Designing a nanobody against a bacterial helix-turn-helix regulator

The target is a helix-turn-helix transcriptional regulator from Psychrobacter, and the sequence below may be only one domain of it. The site on it poses a mixed chemical problem. Leu12, Phe48, Leu51, Pro52, Tyr53 and Trp58 offer a greasy, partly aromatic surface, while Glu16, Glu57, Glu61, Lys13 and Lys65 surround it with charge. A binder has to bury oily side chains against the first group without leaving the polar groups nearby unsatisfied.

Target sequence: MSNSSSIQSVHLKRIEHYVYLHLENPALTPAMVAAACHISVRYLHKLFAELPYSFSEWVKELRLKQANHILKTKSYVTIDEVAHRVGYGDQGYFSRIYKQHFGYTPRDTPSTSTSTSTSTSTR

The binder is a nanobody, a single antibody domain that reaches its target mostly through three loops, CDR1, CDR2 and CDR3. Residues are numbered sequentially along each chain, not by an antibody scheme.

Starting nanobody: QVQLQESGGGLVQAGGSLRLSCAASGRTFSILFVGWFRQAPGKEREFVAAIRWSDGKTYDADSVKGRFAISRDNAKNTVYLQMNSLKPEDTAVYYCAAKLGIQTLRSASNYDYWGQGTQVTVSS

The two are predicted to dock like this:
Amino acid sequence: MSNSSSIQSVHLKRIEHYVYLHLENPALTPAMVAAACHISVRYLHKLFAELPYSFSEWVKELRLKQANHILKTKSYVTIDEVAHRVGYGDQGYFSRIYKQHFGYTPRDTPSTSTSTSTSTSTR
Amino acid sequence: QVQLQESGGGLVQAGGSLRLSCAASGRTFSILFVGWFRQAPGKEREFVAAIRWSDGKTYDADSVKGRFAISRDNAKNTVYLQMNSLKPEDTAVYYCAAKLGIQTLRSASNYDYWGQGTQVTVSS
Repeated sequence: MSNSSSIQSVHLKRIEHYVYLHLENPALTPAMVAAACHISVRYLHKLFAELPYSFSEWVKELRLKQANHILKTKSYVTIDEVAHRVGYGDQGYFSRIYKQHFGYTPRDTPSTSTSTSTSTSTR
Repeated sequence: QVQLQESGGGLVQAGGSLRLSCAASGRTFSILFVGWFRQAPGKEREFVAAIRWSDGKTYDADSVKGRFAISRDNAKNTVYLQMNSLKPEDTAVYYCAAKLGIQTLRSASNYDYWGQGTQVTVSS
């Protein structure tokens, strides 16, 4: 009983590992993760009830952050490729939630390129 | 893979203010939260505040609510802790820490990278 937080930590580490490995899978669900981690869906939701993220919020956060990183660092990727790499099958939906999250579209993502950029921000 | 550097500590009279800074570098895109903890002599590290890296949502310990404010400068990868109405009991070493996992916010053991700390001393 006194070890419940360390047991929860072990389960959360397993959940994290599984989600990172399968982030590209658009069918990634609480049920899939719970089955892979040998826990009930109910227990998975119980774990997340104590966290600052729901499962769906967390997966969305991971996907959008990875997409943002790809778009900032790679020159020759299409928006559709990025969407699929992070688990979204619909570029339109991806672009909408990306803009909602970052305040700019995938196409308008600020580059990490250096010095000679002449971009002028009026926002 | 994430480096954190605190600054802004010092000596201040009770009722005064200080602003601490935490500069993050390295693989900062992997950070979910940055938190501030403090440790007074003979005590365990105590949660002070945290901020969600992506959208700036903040979380405060009850002991500092209304007096301390955590914020982030999006352009600089820097997190701030504005400390107002300081009391002698706020005297401690203040640490910033980065959390890459989804564990709860208030336990120091859930944070993956730590700064070296900055001393804050509040005289009466």

In the starting model, Ile102 in CDR3 sits among the target's Leu12, Glu16, Phe48, Leu51 and Trp58. Its neighbor Gln103 hydrogen-bonds to Ser9, and Leu105 rests on Pro52. From CDR1, Phe33 covers Pro52 and Tyr53, while the backbones of Phe29 and Ile31 hydrogen-bond to Lys65. CDR2 adds Arg52, Ser54 and Tyr59, which meet Pro52, Tyr53 and Glu61.

Nothing here was measured in a lab: the structures are computed, and each effect was judged by how a structure prediction model scored the interface. Each design below is compared with its parent, the best design up to that point.

1. The first design combined three mutations: aspartate in place of Leu32 and isoleucine in place of Phe33, both in CDR1, and tryptophan in place of Leu105 in CDR3. The resulting binder was predicted to grip the target far less firmly than the parent, so the starting nanobody remained the parent. Leu32 had lain lightly against the target's Tyr53, Trp58, Glu61 and Lys65, Phe33 had covered Pro52 and Tyr53, and Leu105 had rested on Pro52. The model could not place the variant reliably, so its new contacts are unknown. One plausible problem is the aspartate, which puts a negative charge where an oily side chain had been, but the three mutations were not separated.

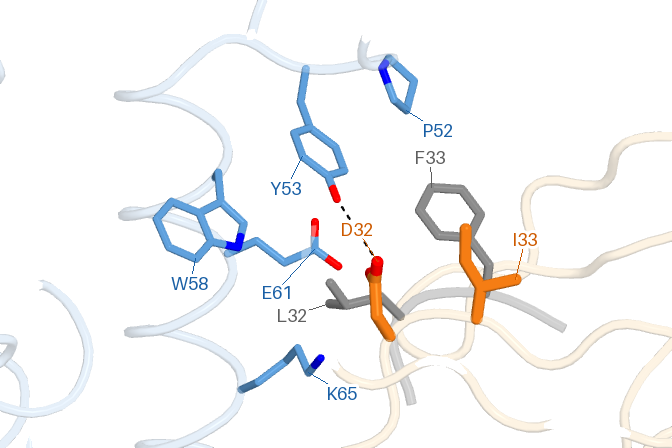
Aspartate in place of Leu32 and isoleucine in place of Phe33, with the old side chains in gray, the new ones in orange and the target's Pro52, Tyr53, Trp58, Glu61 and Lys65 in blue. These views use one predicted model apiece and draw its polar contacts as dashes; the text goes by what most predictions agree on, which may be fewer bonds.

2. The next design put isoleucine in place of Phe29 in CDR1, asparagine in place of Ser54 in CDR2, and isoleucine in place of Tyr59, also in CDR2. Together these mutations seemed to hurt binding badly, according to the prediction, and the parent was unchanged. Phe29 had lain against the target's His69 while its backbone hydrogen-bonded to Lys65. Ser54 had hydrogen-bonded to Glu61, and Tyr59 had covered Pro52. None of these contacts could be traced in the variant, whose modelled position was too uncertain to read. Two aromatic rings were lost at once, which may have weakened the contacts with His69 and Pro52, though the share of each mutation is unknown.

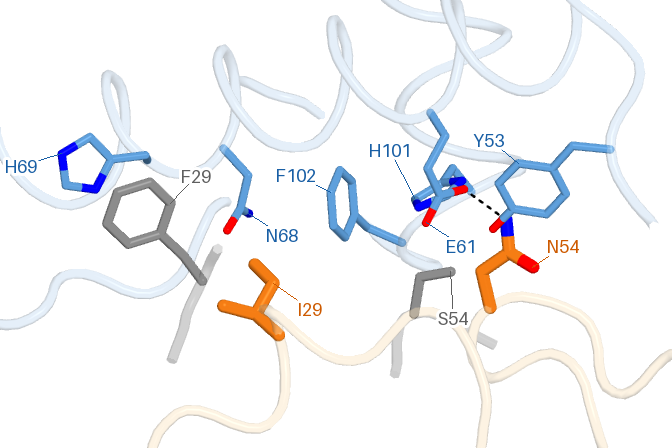
Asparagine in place of Ser54 and isoleucine in place of Phe29, shown with the target's Tyr53, Glu61, Asn68, His69, His101 and Phe102.

3. This design carried leucine in place of Phe29 in CDR1, isoleucine in place of Arg52 in CDR2, and histidine in place of Ile102 in CDR3. In summary, a severe predicted setback, and the starting nanobody stayed on as parent. Arg52 had used its side chain to hydrogen-bond to the backbone of the target's Pro52 and had also lain against Tyr53. Ile102 had filled the greasy area around Leu12, Phe48, Leu51 and Trp58, with its backbone bonded to Glu16. The variant gave no dependable placement. Isoleucine cannot replace arginine's hydrogen bond, and histidine is more polar than the isoleucine it replaced, so either change could have contributed.

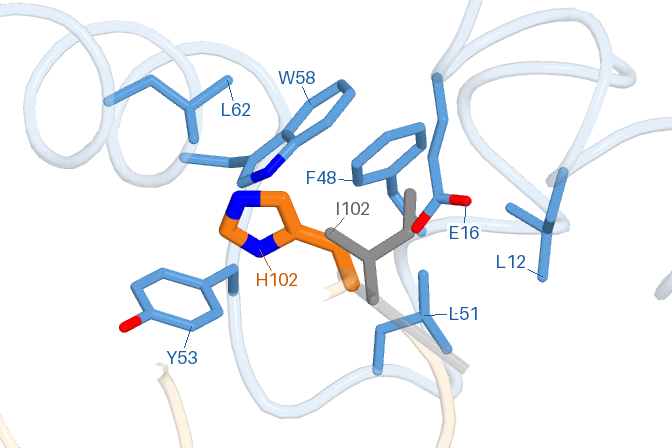
Histidine in place of Ile102, laid onto the earlier design's pose, near the target's Leu12, Glu16, Phe48, Leu51, Tyr53, Trp58 and Leu62.

4. Here isoleucine took the place of Phe33 in CDR1, serine the place of Gly101 in CDR3, and asparagine the place of Thr104, also in CDR3. Predicted affinity for this variant went up, and it became the new parent. Ile33 still covered the target's Pro52 and Tyr53, as the phenylalanine had. Ser101 kept a light touch on Glu16, and Asn104 kept one on Glu50 and Leu51. The gains appeared elsewhere: the backbone of Leu32 now hydrogen-bonded to Tyr53, its side chain lay against Trp58, and Arg52 reached Pro52. A smaller, still oily residue at position 33 may have let the loops settle closer, but the mutations came together and none can be credited alone.

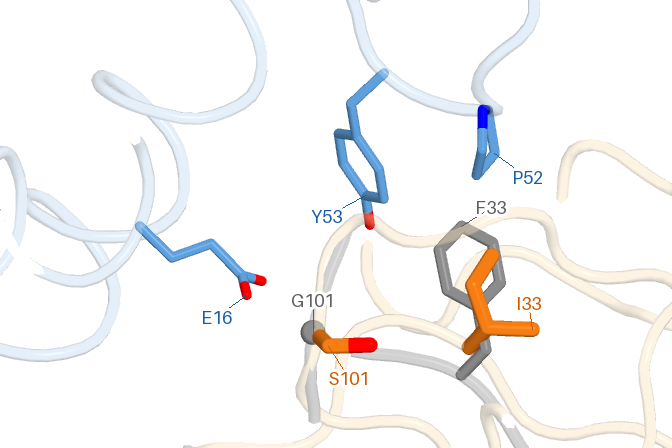
Isoleucine in place of Phe33 and serine in place of Gly101, with the target's Glu16, Pro52 and Tyr53.

5. Three mutations were made to the new parent: serine in place of Phe29 in CDR1, asparagine in place of Ser101 in CDR3, and phenylalanine in place of Leu105 in CDR3. The model expected this binder to grip the target less firmly, and the parent was kept. Phe29 had lain against the target's His69; Ser29 lost that contact, although its backbone hydrogen-bonded to Lys65. Asn101 still brushed Glu16, and Phe105 still covered Pro52. Elsewhere, Leu32 came away from Trp58, Ile33 from Tyr53, and Tyr59 lost its hydrogen bond to the backbone of Pro52. Serine is too small and polar to replace an aromatic ring beside His69, which may be part of the cost.

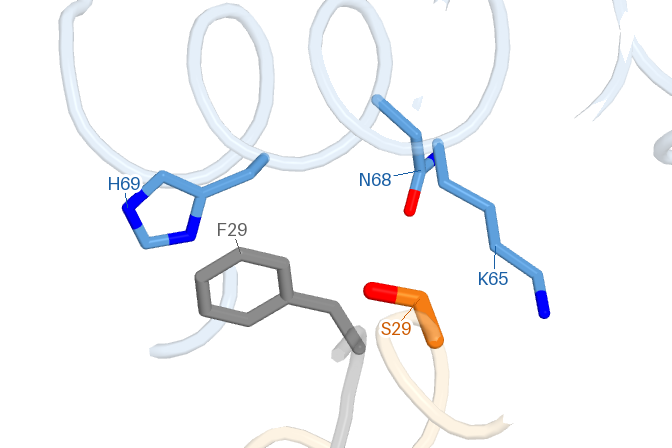
Serine in place of Phe29, with the target's Lys65, Asn68 and His69.

6. This design paired isoleucine in place of Leu32 in CDR1 with threonine in place of Ile102 in CDR3. The pair seemed to hurt binding severely, by prediction, so the parent stayed put. Leu32 had lain against the target's Tyr53 and Trp58, with its backbone bonded to Tyr53. Ile102 had sat among Leu12, Glu16, Phe48, Leu51 and Trp58. The variant's pose was not trustworthy enough to show what replaced them. Threonine is close to isoleucine in shape but carries a hydroxyl, which is probably unwelcome in such greasy surroundings; the part played by position 32 cannot be separated.

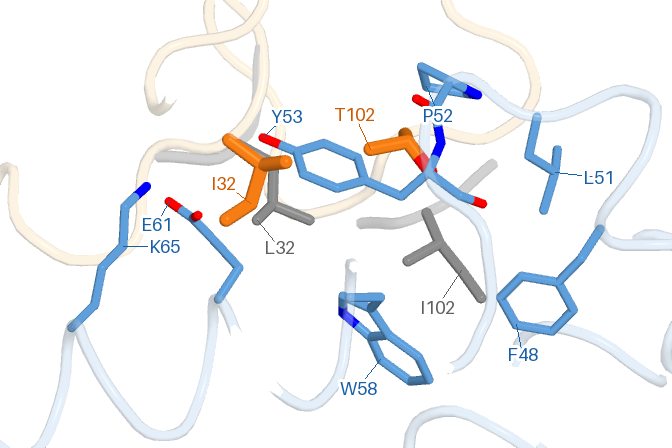
Threonine in place of Ile102 and isoleucine in place of Leu32, laid onto the earlier design's pose, with the target's Phe48, Leu51, Pro52, Tyr53, Trp58, Glu61 and Lys65.

7. Two CDR3 mutations followed: methionine in place of Leu100 and isoleucine in place of Leu105. In summary, a neutral change by prediction, and the parent was retained. Met100 touched the target's Tyr20 as lightly as the leucine had, and Ile105 still covered Pro52. The only listed loss was the contact between Leu32 and Trp58. Both mutations swapped one oily side chain for another of similar size, which may be why so little changed.

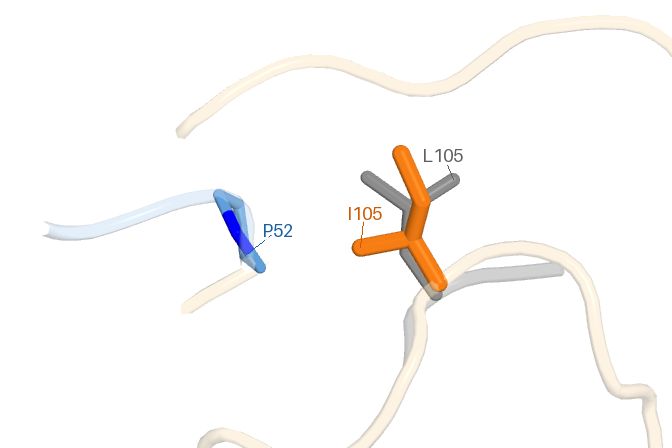
Isoleucine in place of Leu105, beside the target's Pro52.

8. A single mutation came next, serine in place of Asn104 in CDR3. Predicted affinity went up, and this design became the parent. Asn104 had lightly touched the target's Glu50 and Leu51; Ser104 touched only Leu51. Further away, the backbone of Phe29 gained a hydrogen bond to Lys65, while Arg52 no longer lay against Pro52. Because the mutation stood alone, the predicted gain belongs to it. The contacts, some gained and some lost, do not clearly explain it, though a smaller side chain may simply fit better at this edge.

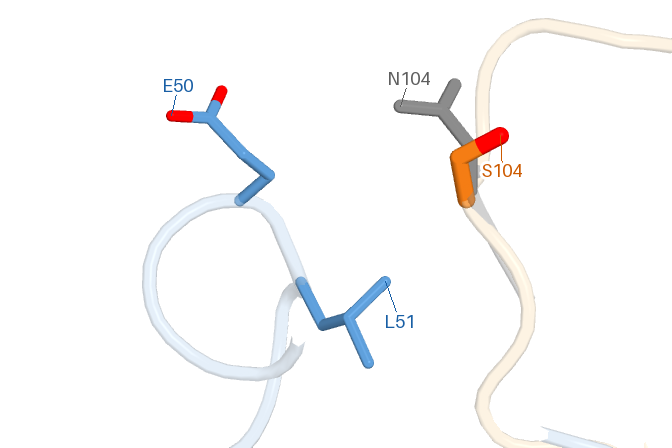
Serine in place of Asn104, near the target's Glu50 and Leu51.

9. Another single mutation put methionine in place of Gln103 in CDR3. This binder was predicted to grip the target less firmly than the parent, which therefore stayed. Gln103 had hydrogen-bonded with its side chain to both the backbone and the side chain of the target's Ser9, while also lying against Ser9 and Leu12. Met103 kept the close packing but lost both hydrogen bonds. Methionine's side chain is a poor substitute for an amide in hydrogen bonding, so the unanswered polar groups on Ser9 are the likely cost.

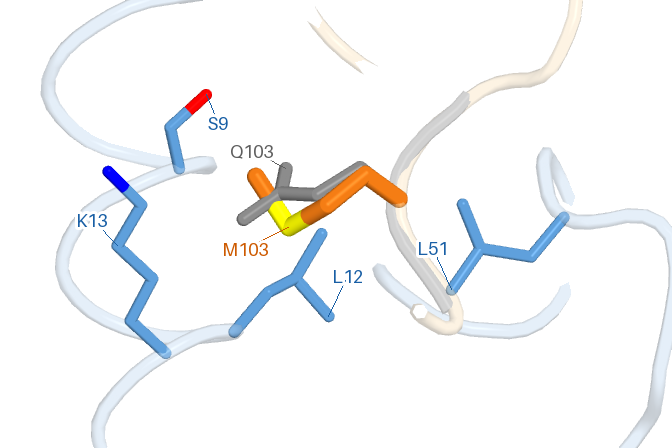
Methionine in place of Gln103, with the target's Ser9, Leu12, Lys13 and Leu51.

10. This design brought together tryptophan in place of Phe29 and proline in place of Leu32, both in CDR1, and methionine in place of Leu100 in CDR3. The set seemed to hurt binding badly in the prediction, and the parent did not change. Phe29 had lain against the target's His69 and Leu32 against Tyr53 and Trp58, each with a backbone hydrogen bond as well, to Lys65 and Tyr53 respectively. Leu100 had only brushed Glu16 and Tyr20. No firm position emerged for the variant. Proline lacks the backbone hydrogen that most residues can donate and it stiffens a loop, so it is a plausible culprit, but not an isolated one.

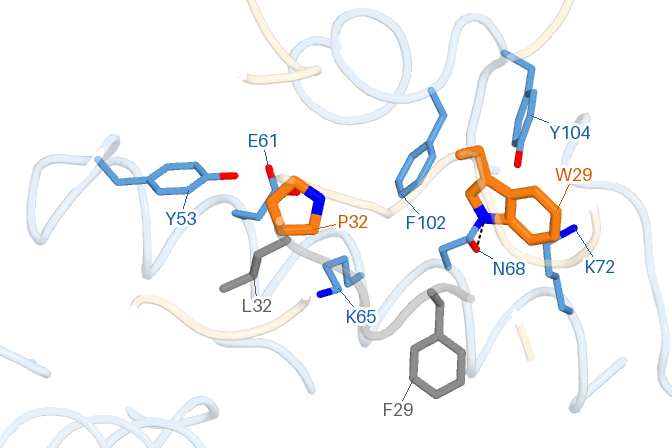
Proline in place of Leu32 and tryptophan in place of Phe29, with the target's Tyr53, Glu61, Lys65, Asn68, Lys72, Phe102 and Tyr104.

11. Phenylalanine in place of Leu32 in CDR1 was combined with asparagine in place of Ser101 and leucine in place of Ile102, both in CDR3. In summary, a large predicted setback, with the parent carried on unchanged. Leu32 and Ile102 had held the same oily neighbors on the target as before, from Tyr53 and Trp58 to Phe48 and Leu51, and Ser101 had lightly touched Glu16. The variant could not be positioned with any assurance. Since both new residues at positions 32 and 102 are oily, greasiness alone was evidently not enough; their different shapes may have fitted poorly.

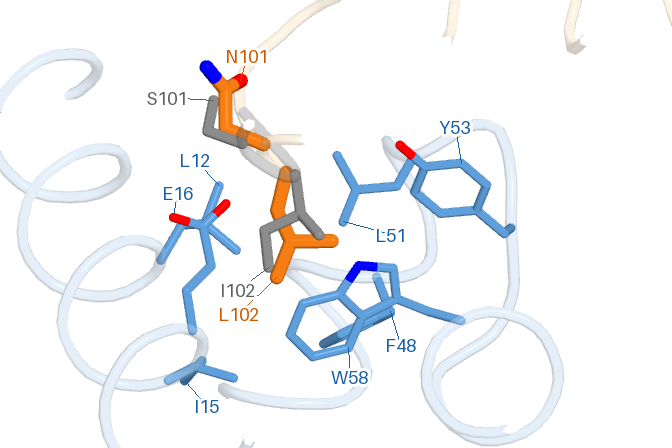
Leucine in place of Ile102 and asparagine in place of Ser101, with the target's Leu12, Ile15, Glu16, Phe48, Leu51, Tyr53 and Trp58.

12. One mutation was tested alone: alanine in place of Leu32 in CDR1. Predicted affinity fell sharply, and the parent held its place. Leu32 had covered the target's Tyr53 and Trp58 while its backbone hydrogen-bonded to Tyr53. With alanine, the modelled complex lost its definition, so the fate of those contacts is unknown. Alanine is oily but much smaller, and the missing bulk probably left Tyr53 and Trp58 poorly covered. Here the large predicted loss can be assigned to position 32 itself.

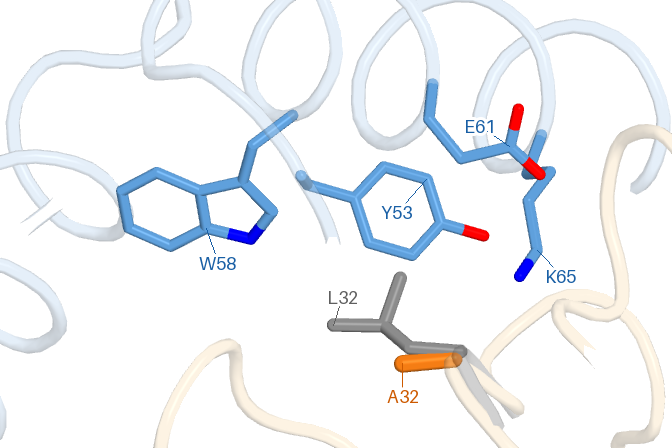
Alanine in place of Leu32, laid onto the earlier design's pose, with the target's Tyr53, Trp58, Glu61 and Lys65.

13. Two CDR1 mutations were joined: glycine in place of Ile31 and tryptophan in place of Ile33. The model predicted a far weaker grip on the target than the parent's, and the parent stayed. Ile31 had hydrogen-bonded to Lys65 through its backbone, and Ile33 had covered Pro52 and Tyr53. Neither contact could be followed in the variant, which had no settled placement. Glycine makes a loop more flexible and tryptophan is much bulkier than isoleucine; either could have disturbed CDR1, and the pair does not say which.

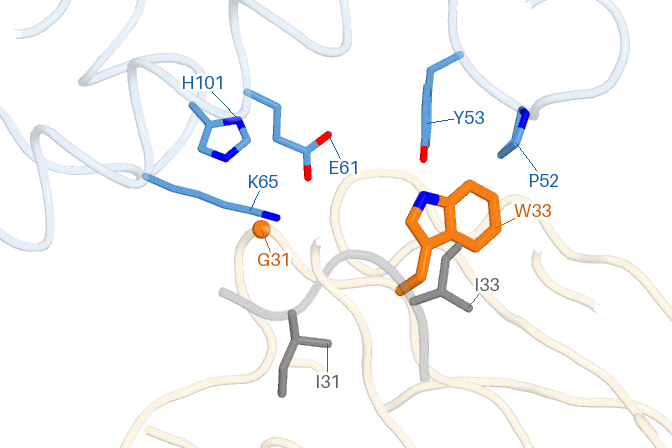
Tryptophan in place of Ile33 and glycine in place of Ile31, with the target's Pro52, Tyr53, Glu61, Lys65 and His101.

14. This design placed leucine in place of Lys99 and asparagine in place of Ser107, both in CDR3. The two mutations seemed to help binding, by prediction, and the design became the parent. Lys99 had just grazed the target's Pro52, whereas Leu99 made no lasting contact; position 107 made none before or after. Nearby, Ile102 gained contact with Tyr53 but gave up Leu12 and its backbone hydrogen bond to Glu16. These contacts do not account for the gain. An effect on the shape of CDR3 is possible, but nothing here demonstrates it.

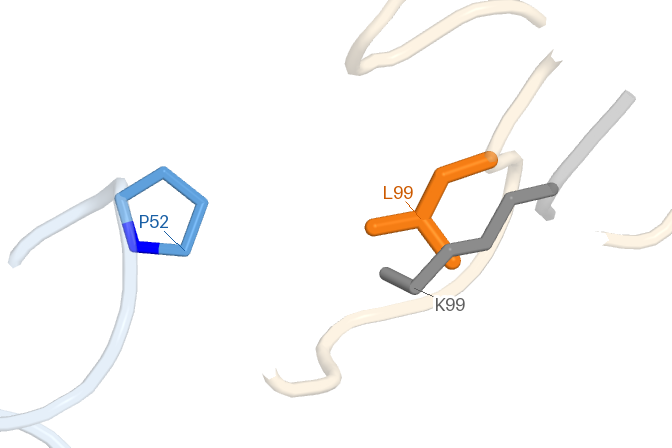
Leucine in place of Lys99, near the target's Pro52.

15. Asparagine in place of Ser101 was paired with valine in place of Ile102, both in CDR3. In summary, a severe setback in the prediction, so the parent was kept. Asn101 made fuller contact with the target's Glu16 than the serine had. Val102 still met Phe48, Leu51 and Trp58 but lost Glu16 and Tyr53. Ile33 also came away from Tyr53, and Gln103 lost its hydrogen bond to the backbone of Ser9, while Ser54 gained one to Tyr53. Valine is slightly smaller than isoleucine, which may explain its shorter reach, though asparagine's share is unresolved.

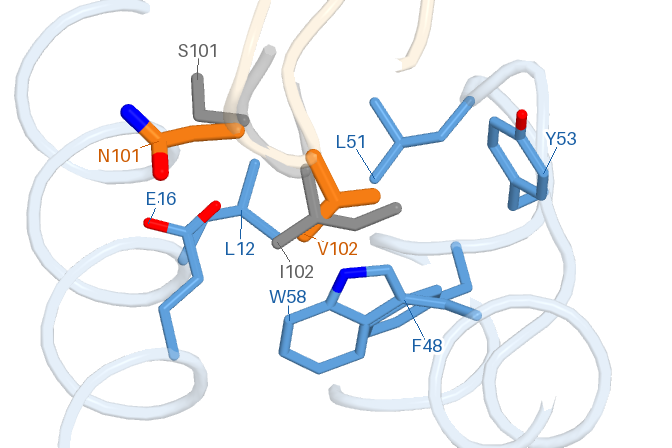
Valine in place of Ile102 and asparagine in place of Ser101, with the target's Leu12, Glu16, Phe48, Leu51, Tyr53 and Trp58.

16. Three neighboring CDR3 residues changed together: histidine in place of Leu100, tryptophan in place of Ile102, and valine in place of Gln103. Predicted affinity dropped steeply, and the parent was not replaced. Leu100 had lightly touched the target's Glu16, Ile102 had sat among Glu16, Phe48, Leu51, Tyr53 and Trp58, and Gln103 had hydrogen-bonded to Ser9. The variant's arrangement on the target was too doubtful to interpret. Tryptophan is probably too large for the space isoleucine filled, and valine's side chain cannot form hydrogen bonds to Ser9, but the losses cannot be divided among the three.

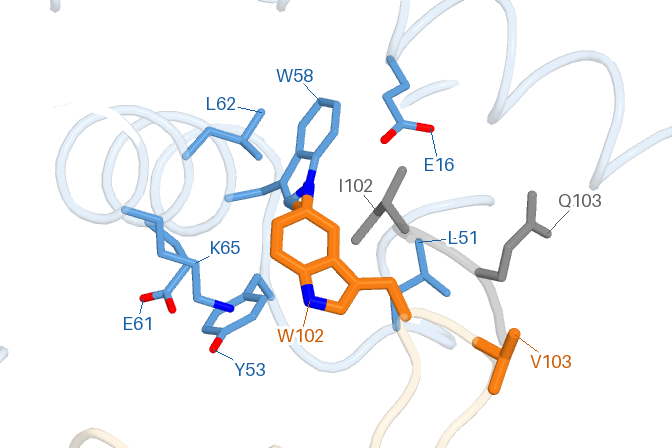
Tryptophan in place of Ile102 and valine in place of Gln103, with the target's Glu16, Leu51, Tyr53, Trp58, Glu61, Leu62 and Lys65.

The best design overall was therefore the one that introduced Leu99 and Asn107, which also carries Ile33, Ser101 and Ser104 from earlier steps. It was predicted to bind far better than the starting nanobody, though its modelled interface inspires only moderate confidence.

Final nanobody: QVQLQESGGGLVQAGGSLRLSCAASGRTFSILIVGWFRQAPGKEREFVAAIRWSDGKTYDADSVKGRFAISRDNAKNTVYLQMNSLKPEDTAVYYCAALLSIQSLRNASNYDYWGQGTQVTVSS

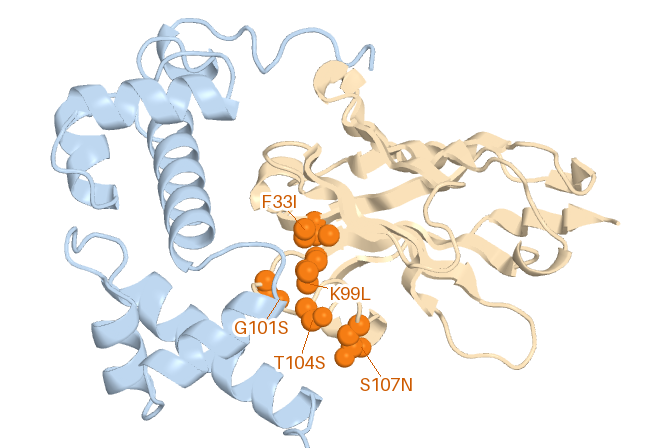
The whole final complex, with the target in pale blue, the nanobody in pale orange and the side chains that differ from the start as orange spheres.

What does this target want from a binder? The predictions favor an oily, well-fitted center with polar contacts around it. In CDR3, position 102 favors isoleucine against Phe48, Leu51, Tyr53 and Trp58. Histidine, threonine, leucine, valine and tryptophan all appeared there in designs that fared far worse, always alongside other mutations, so the preference is consistent but not isolated. Next to it, position 103 favors glutamine, which can hydrogen-bond to Ser9; the methionine swap, tested alone, supports this directly.

In CDR1, position 32 favors leucine facing Tyr53. Alanine alone was predicted to be very costly, and aspartate, isoleucine, proline and phenylalanine all came in losing combinations. Position 33 seems to suit a mid-sized oily residue such as isoleucine over Pro52 and Tyr53, while tryptophan there is best avoided, with the caveat that neither was tested alone. Phe29 and Ile31 are safest left as they are, since every design that changed them did worse, again in company.

In CDR2, keeping Arg52 and Tyr59 looks prudent. In the final model, both hydrogen-bond to the backbone of Pro52, and Arg52 also forms a salt bridge with Glu57. Position 105 needs an oily side chain against Pro52, and leucine or isoleucine appears to serve; the bulkier aromatics came only in weaker designs. At the edge, serine is favored over asparagine at position 104. The benefit of Leu99 and Asn107 is best treated as a joint, unexplained prediction. Above all, the predictions warn against putting polar, undersized or oversized side chains into the oily center, and against giving up the hydrogen bonds that surround it.